Side-chain changes in a nanobody designed against a VOC domain-containing protein

The starting design was a 121-residue nanobody that sat against its target, a VOC domain-containing protein, mainly through its third complementarity-determining loop (CDR3) and the adjoining framework. All structures and effects on binding described here are computed estimates, not measured results.

Target sequence: MDVEFQPGRNIAMKIPPHEHQNTVRFYRDVLRFTEMPATGGDDTPRFEFGDKVLWLDKVPGLSQAEIWLEVITNDIGEAAEYLKEQDCHRRDEIEPLPEGLKAFWISSPSNIIHLVASSDDT

Starting binder sequence: QVQLVESGGGSVQAGGSLRLSCAASGVTDGLNLMGWFRQAPGKQREFVAAITVKDGTTYYADSVKGRFTITRDNAKNTMYLQMDSLKPEDTAVYYCNAERVSKSLLLRDYWGQGTQVTVSS

Modelled complex:
Amino acid sequence: MDVEFQPGRNIAMKIPPHEHQNTVRFYRDVLRFTEMPATGGDDTPRFEFGDKVLWLDKVPGLSQAEIWLEVITNDIGEAAEYLKEQDCHRRDEIEPLPEGLKAFWISSPSNIIHLVASSDDT
Amino acid sequence: QVQLVESGGGSVQAGGSLRLSCAASGVTDGLNLMGWFRQAPGKQREFVAAITVKDGTTYYADSVKGRFTITRDNAKNTMYLQMDSLKPEDTAVYYCNAERVSKSLLLRDYWGQGTQVTVSS
Repeated sequence: MDVEFQPGRNIAMKIPPHEHQNTVRFYRDVLRFTEMPATGGDDTPRFEFGDKVLWLDKVPGLSQAEIWLEVITNDIGEAAEYLKEQDCHRRDEIEPLPEGLKAFWISSPSNIIHLVASSDDT
Repeated sequence: QVQLVESGGGSVQAGGSLRLSCAASGVTDGLNLMGWFRQAPGKQREFVAAITVKDGTTYYADSVKGRFTITRDNAKNTMYLQMDSLKPEDTAVYYCNAERVSKSLLLRDYWGQGTQVTVSS
């Protein structure tokens, strides 16, 4: 079976605390994008962004905003092996994963963080 | 780990009502938010309504406020969308969605297969 990759639904903008409130105001009040309900784990704002969800994460210690992306695969183990063969850099140190989530972090050639996650987590 | 099955879609004249159901089964522990999205032909999927599992707080898109009501039966892990005063622009495939408590990019969610709602002039 060939390993496959599809774009995930989520985009995370990692934002320094001093810029966070103004960034939220920009999407909410200036662009007037539809704000979605917060999840129960925290109050991180999120907005509809076409068929994606844009998260506005407040990240202490960050000096400049970053975009992290999501990739979905049909086979997490084969995806890991395939990406290793393609000299893709794992970045699992960047953020802990919850127990049970079949996923790993990578850096694209331009050094953009991507979560690689399983499409079927049964 | 979680299966969502929608039912209750159908055809109705403008001004009519429909009630959608979404039954959740499987490993439902840790679900936090359930909701509905819809997608009309040629358009992007859009948020419709959501309800929190713990305290029943509801959220609605502006386009459906006052016309749609979301409720949940905790004992049956089933949520409902009562759709009143339906308009032709409500015509879409309606998808059930459920989310677990998580952070941002790490959020895991689950989708039903969708149920068609058609509103005739």

Residues are numbered sequentially along each chain, not by an antibody scheme. In CDR3, Leu105 lay among target strand residues including Asn10, Ala12, Trp105 and Leu115, with Leu106 beside it on target Pro98, Leu101, Trp105 and Leu115. Binder Ser104 and Leu107 met target Trp55, while binder Glu99 and Asp109 formed salt bridges with target Arg46 and Arg9, respectively. Binder Leu33, Phe37, Phe47 and Tyr59 covered the target loop at Met36 and Pro37. Each step altered the best design so far, called the parent sequence, and only changes from improving steps were carried forward.

In step 1, introducing L33I/S104Y greatly weakened predicted binding. In the parent sequence, Leu33 rested on target Pro37, and Ser104 lay against target Trp55 while hydrogen bonding to Asp57. The variant could not be placed reliably on the target. A tyrosine ring may be too large for the serine's site, although its effect was not separated from that of L33I.

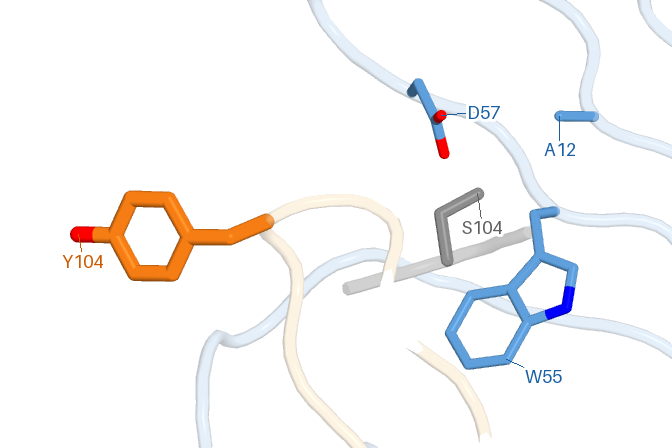
S104Y laid onto the parent pose near target Ala12, Trp55 and Asp57, with the old side chain gray, the new one orange and target residues blue. These views use one predicted model apiece and draw its polar contacts as dashes; a bond that most other predictions lack is treated as absent in the text.

For E99N, in step 2, the computed binding outlook was strongly negative. Binder Glu99 had paired with target Arg46, and with asparagine there was no dependable pose. The shorter, neutral amide cannot form that salt bridge and may have offered nothing in its place, but this does not establish that the position requires a charge.

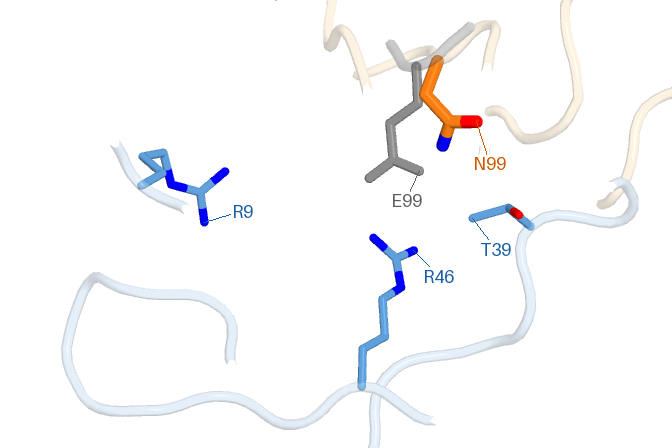
E99N with target Arg9, Thr39 and Arg46.

The binder carrying K103G/D109E, in step 3, was predicted to underperform the parent sequence. Lys103 had only grazed target Asp42, and glycine made no lasting contact, while Glu109 preserved the salt bridge to target Arg9. The binder gained contacts with target Pro37, Thr39 and Trp55 but lost framework packing on Met36 and Gly50. Glycine may have loosened CDR3, though neither change was tested alone.

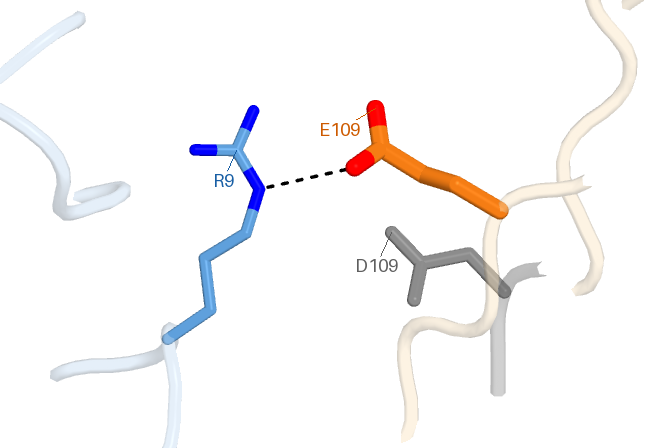
D109E beside target Arg9.

Swapped into the parent sequence in step 4, Y59L/E99Y/S104D severely impaired modelled binding. The original residues had contacted target Pro37, Arg46, and Trp55 and Asp57, respectively, and no trustworthy complex emerged without them. An aspartate at binder position 104 would sit beside target Asp57, so charge repulsion is one plausible contributor.

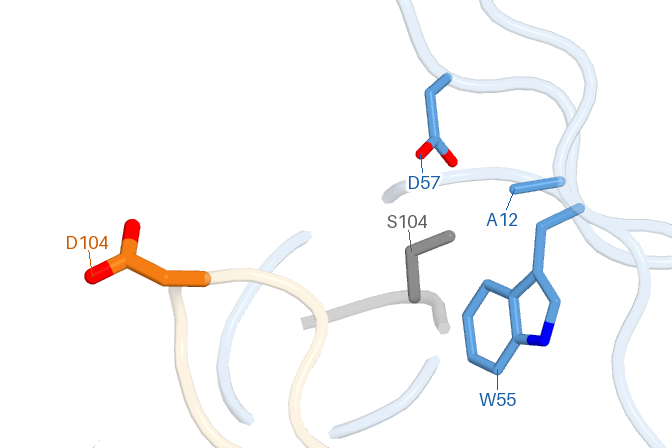
S104D laid onto the parent pose near target Ala12, Trp55 and Asp57.

In step 5, R108Y was predicted to render the binder far less potent. Arg108 had lain against target Leu101 and Asp121, and the tyrosine variant found no convincing position. Arginine offers a flexible hydrocarbon stem to the leucine and a positive tip to the acidic end of the target chain, a combination that a rigid, neutral ring probably could not reproduce.

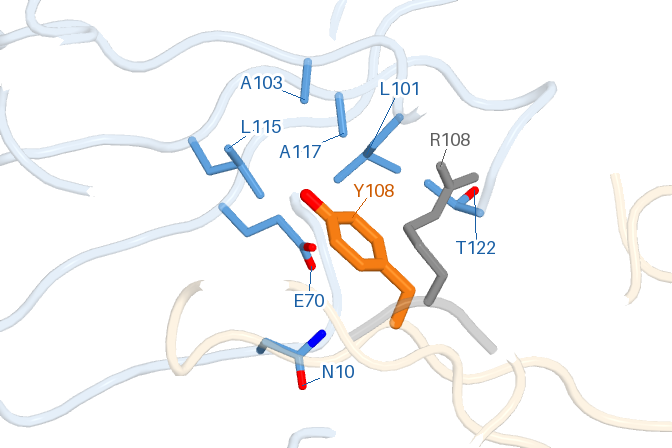
R108Y among target residues including Glu70, Leu101, Leu115 and Thr122.

As a variant of the parent sequence, N32I/A50W/Y59M (step 6) was modelled as a much weaker binder. Ile32, like the asparagine before it, only brushed the target loop around Thr39. Trp50 pressed on target Pro37, which alanine had scarcely reached, and Met59 kept the tyrosine's contact with that proline. Binder Arg100 gained a salt bridge to target Asp121, but the framework lost its packing on target Met36 and Gly50. The bulky tryptophan may have propped this face away from the target.

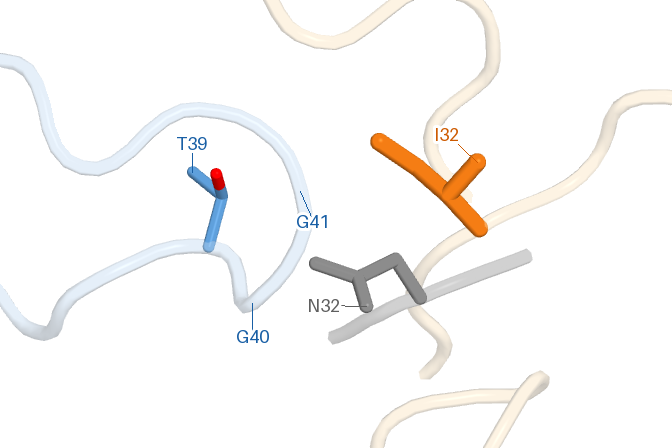
N32I beside target Thr39, Gly40 and Gly41.

When A50V/E99Y/V101T was introduced in step 7, predicted binding fell sharply. Binder Ala50 and Val101 had made only marginal contact with target Pro37 and Gly41, whereas Glu99 had bridged to target Arg46. The variant's placement was too uncertain to interpret. Tyr99 was shared with step 4 and may fit poorly, but it had companions on both occasions.

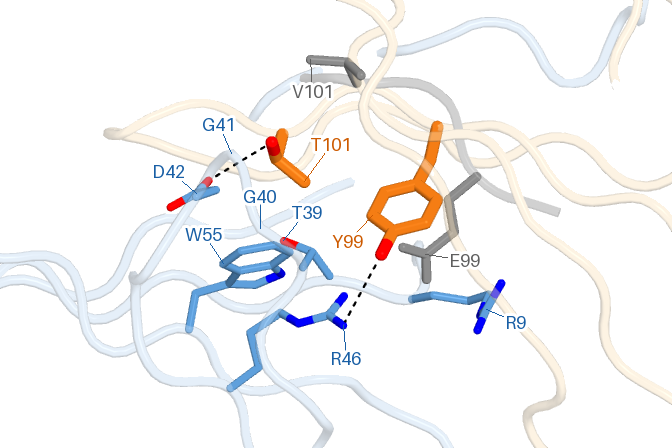
E99Y/V101T with target residues including Thr39, Gly41, Arg46 and Trp55.

The predicted binding outlook for L105I, in step 8, was positive. Isoleucine kept the leucine's contacts with target Asn10, Ala12, Trp68, Leu69, Trp105 and Leu115, gave up Ile11 and reached Glu70. The two side chains are equal in size and similarly hydrophobic, so branching closer to the backbone presumably matched the shape of these strands better. This variant became the parent sequence.

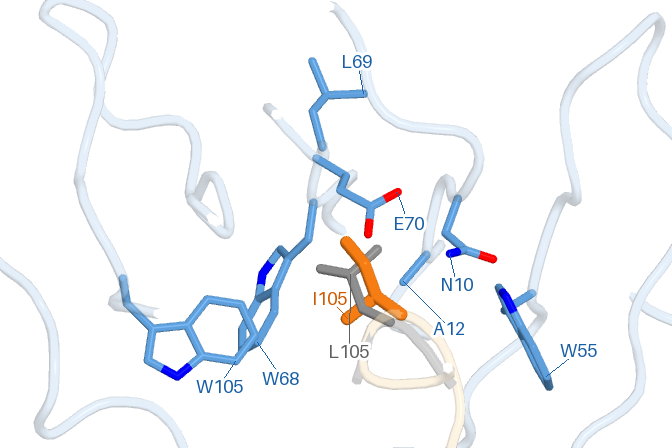
L105I among target residues including Asn10, Ala12, Trp68, Glu70 and Trp105.

In step 9, the binder carrying L106I/Y110F fell far short of the parent sequence in predicted binding. Leu106 had rested on target Pro98, Trp105 and Leu115, Tyr110 had no regular partner, and the variant gave no reliable pose. Position 106 was the more closely engaged and is therefore the likelier cause, suggesting that an exchange suited to one position need not suit its neighbor.

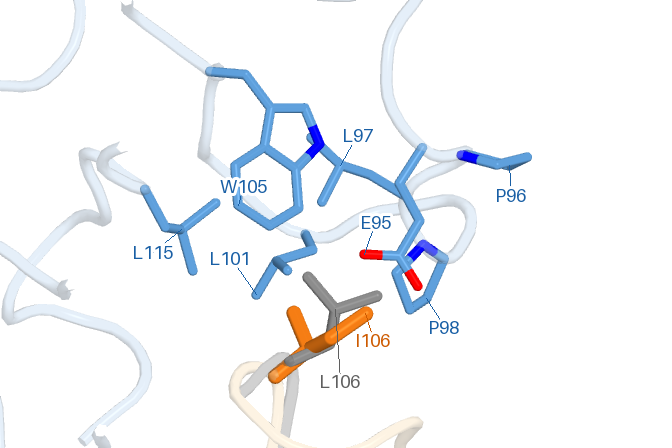
L106I with target residues including Pro98, Leu101, Trp105 and Leu115.

Placed in the parent sequence in step 10, N32T/K103G/I105L greatly impaired computed binding. Thr32 lost the asparagine's hydrogen bond to the backbone of target Thr39, Gly103 lost the lysine's faint contacts with target Asp42 and Glu95, and Leu105 traded target Glu70 for Ile11. New contacts with target Pro37, Thr39 and Trp55 came with framework losses at target Met36 and Glu48. This rearrangement resembled step 3, which also contained K103G, so the glycine may have added to the cost of reversing step 8.

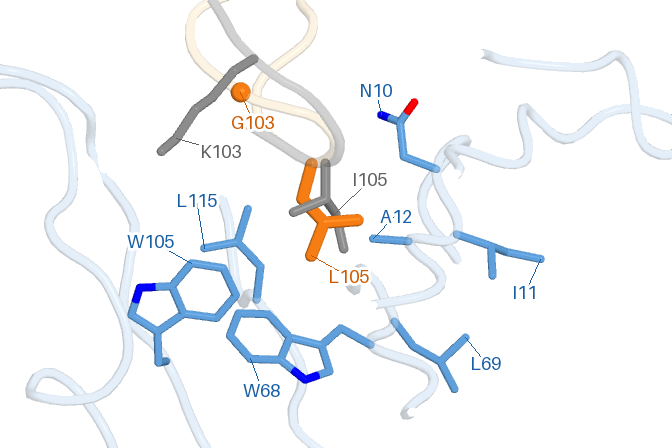
I105L/K103G with target residues including Asn10, Ile11, Ala12 and Trp105.

In step 11, S102W/D109E was predicted to make the binder more potent. Ser102 had skimmed target Thr39 and Asp42, whereas tryptophan lay on Pro98, in a different target loop. Glu109 maintained the salt bridge to target Arg9. Binder Ala50, Val101 and Arg108 gained packing on target Pro37, Thr39 and Asp121, respectively, while Ile105 withdrew from target Trp68, Leu69 and Glu70. Aromatic rings stack well on proline, which may explain the gain, although the tryptophan was not tested alone. Both changes were carried forward.

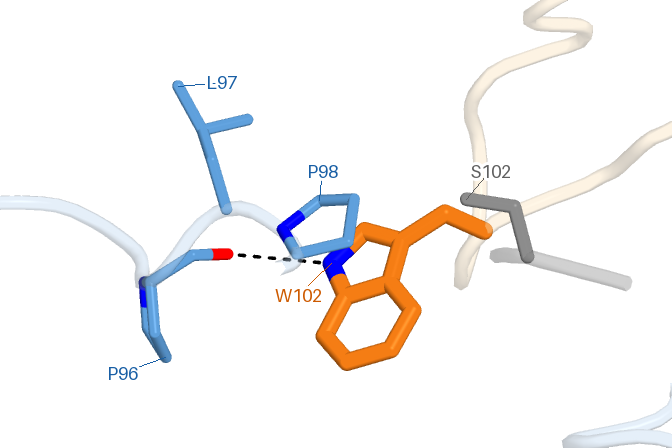
S102W beside target Pro96, Leu97 and Pro98.

The T52N/R100E variant of step 12 was a weaker predicted binder than the parent sequence. Thr52 had lightly touched target Ala38, Thr39 and Gly40, and asparagine grazed only Gly40. Neither residue at binder position 100 held a stable contact, yet the pose shifted and binder Tyr110 lost its hydrogen bond to target Asp121. The charge reversal may have acted at a distance on this acidic target.

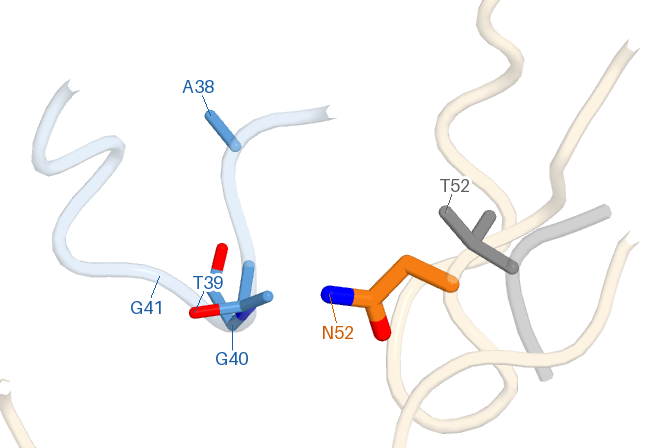
T52N beside the target loop from Ala38 to Gly41.

Introducing G30R/L31I/N32G into CDR1 in step 13 weakened modelled binding. Binder positions 30 and 31 had no persistent contacts before or after, and position 32 stayed at the fringe of target Thr39. Binder Val101 gained target Asp42, while Phe47 and Ala50 came off target Pro37. The changed residues' own contacts did not explain the result.

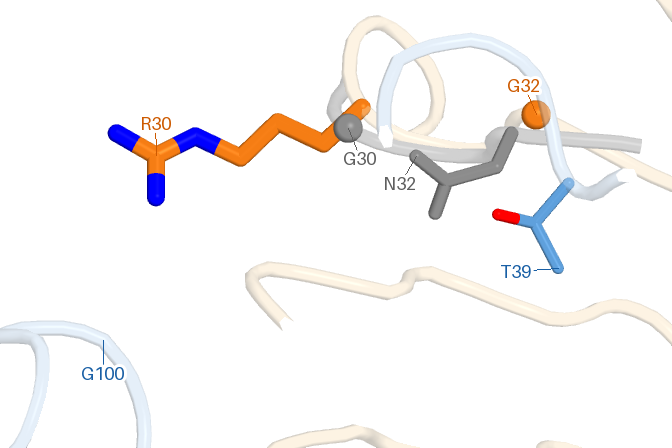
N32G/G30R with target Thr39 and Gly100.

For Y59F/S104V/R108Q, in step 14, the computed outlook was strongly negative. Phe59 stayed on target Pro37. Val104 fitted against target Thr44, Trp55 and Asp57 but lacked the serine's hydrogen bond to Asp57. Arg108 had formed a salt bridge with target Asp121 and a hydrogen bond to the backbone of Ser118, and glutamine kept neither. The loss of these polar anchors probably accounted for much of the decline.

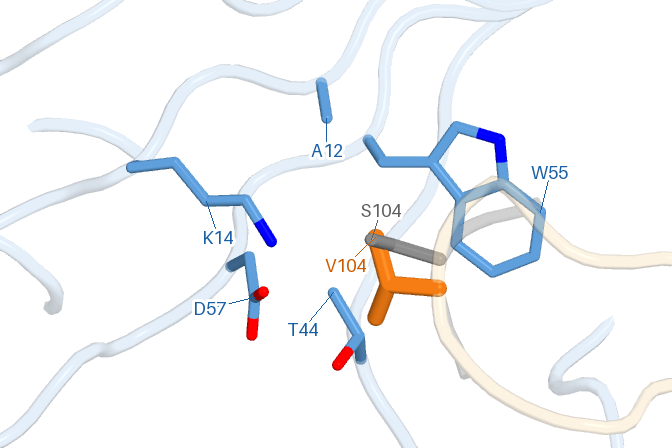
S104V among target Ala12, Lys14, Thr44, Trp55 and Asp57.

The binder carrying V101I/S104P, in step 15, underperformed the parent sequence in the prediction. Ile101 kept the valine's contact with target Thr39 and added Trp55. Pro104 touched target Thr44, Trp55 and Asp57 but could donate no hydrogen bond, and binder Ile105 exchanged target Leu115 for Glu70. The added nonpolar contact apparently did not make up for the missing hydroxyl, and proline may also have strained the loop.

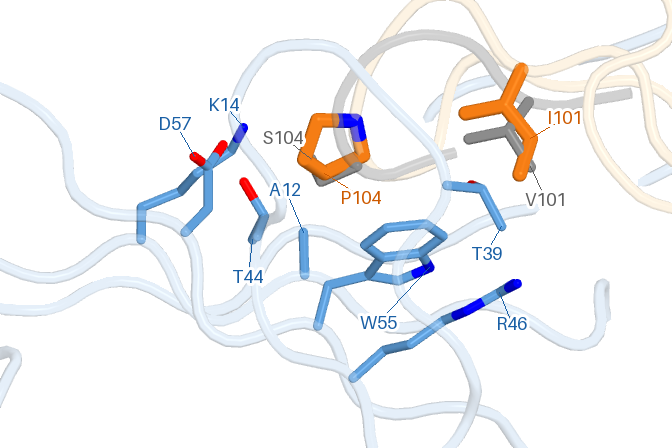
S104P/V101I with target residues including Thr39, Thr44, Trp55 and Asp57.

Swapped in alone in step 16, S104K impaired predicted binding. In place of the serine's hydrogen bond, lysine formed salt bridges with target Asp42 and Asp57, lay against Thr44 and Trp55, and made a backbone hydrogen bond to Trp55. These favorable-looking contacts did not explain the loss. Confining a long side chain and stripping water from its charge may have cost more than they returned.

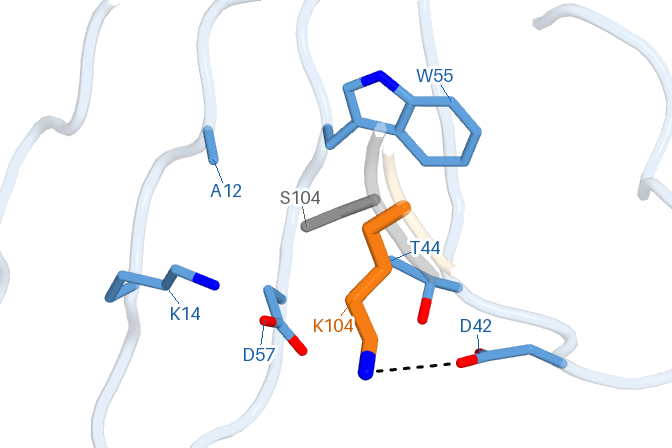
S104K among target residues including Lys14, Asp42, Trp55 and Asp57.

In step 17, Y59F/E99L/W102Y was predicted to render the binder more potent. Phe59 added target Ala38 to the existing Pro37 contact. Leu99 gave up the salt bridge and only skirted target Thr39 and Arg46. Tyr102 kept the tryptophan's contact with target Pro98, extended to Gly100 and Leu101, and hydrogen bonded to the Gly100 backbone. Binder Glu109 also gained packing on target Arg9, while Ser104 eased off target Trp55. The tyrosine's fuller fit is a plausible source of the gain, though it was not isolated, and the Arg46 bridge was evidently dispensable in this setting. All three changes were kept.

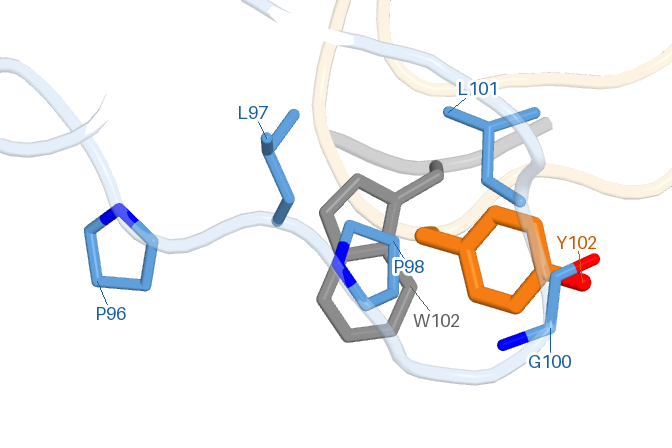
W102Y beside target Pro96, Leu97, Pro98, Gly100 and Leu101.

As a variant of that parent sequence, T52N (step 18) was predicted to bind about equally well and was not retained. Threonine and asparagine both made only glancing contact near target Thr39 and Gly40. Binder Val101 gained target Trp55, and binder Leu33 lost target Thr39. This neutrality points to R100E as the likelier liability in step 12, although the parent sequences differed.

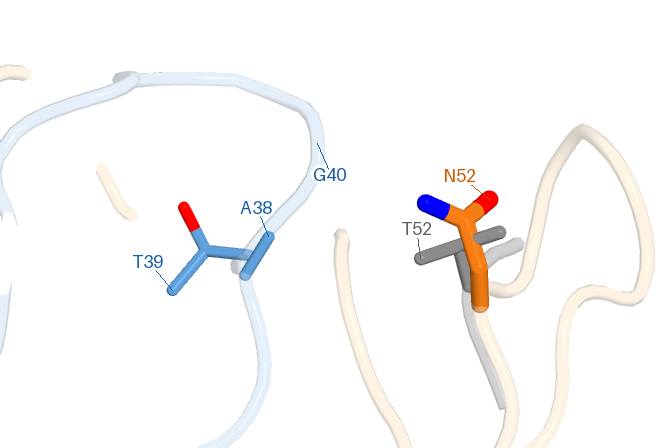
T52N beside target Ala38, Thr39 and Gly40.

The best design overall was that of step 17, which differed from the start by Y59F/E99L/S102Y/L105I/D109E. It was predicted to bind far better than the starting design, with a confidently modelled interface.

Final binder sequence: QVQLVESGGGSVQAGGSLRLSCAASGVTDGLNLMGWFRQAPGKQREFVAAITVKDGTTFYADSVKGRFTITRDNAKNTMYLQMDSLKPEDTAVYYCNALRVYKSILLREYWGQGTQVTVSS

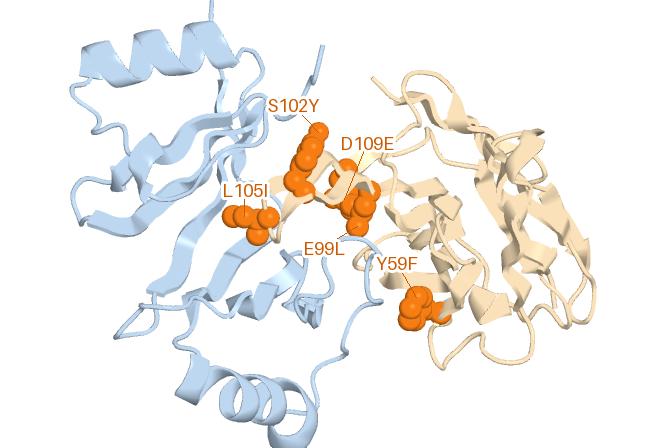
The whole final complex, with the target pale blue, the binder pale orange and the side chains that differ from the start as orange spheres.

Taken together, the predictions favored a hydrophobic CDR3 center flanked by polar anchors. The center comprised binder Ile105 on target Asn10, Ala12, Trp55 and Leu115, Leu106 on target Pro98, Leu101, Trp105 and Leu115, and Leu107 on target Trp55. An aromatic residue at binder position 102, tyrosine in the best design, extended it along the target's Pro98 loop. The favored anchors were a small hydrogen bond donor, Ser104, for target Asp57, Arg108 for target Asp121, and an acidic residue at 109 for target Arg9, with Lys103 also pairing with target Glu95. Outside CDR3, binder Phe37, Phe47, Ala50 and Phe59 supplied a nonpolar face for target Met36 to Ala38.

The predictions argued against replacing binder Ser104 or Arg108 and, less directly, against glycine at 103, isoleucine at 106, glutamate at 100 and added bulk at 50. Position 99 accommodated glutamate or, alongside other changes, leucine, whereas variants with asparagine or tyrosine there fared poorly. Side chains whose shape and hydrogen bonding suited their site were favored over those that merely added contacts.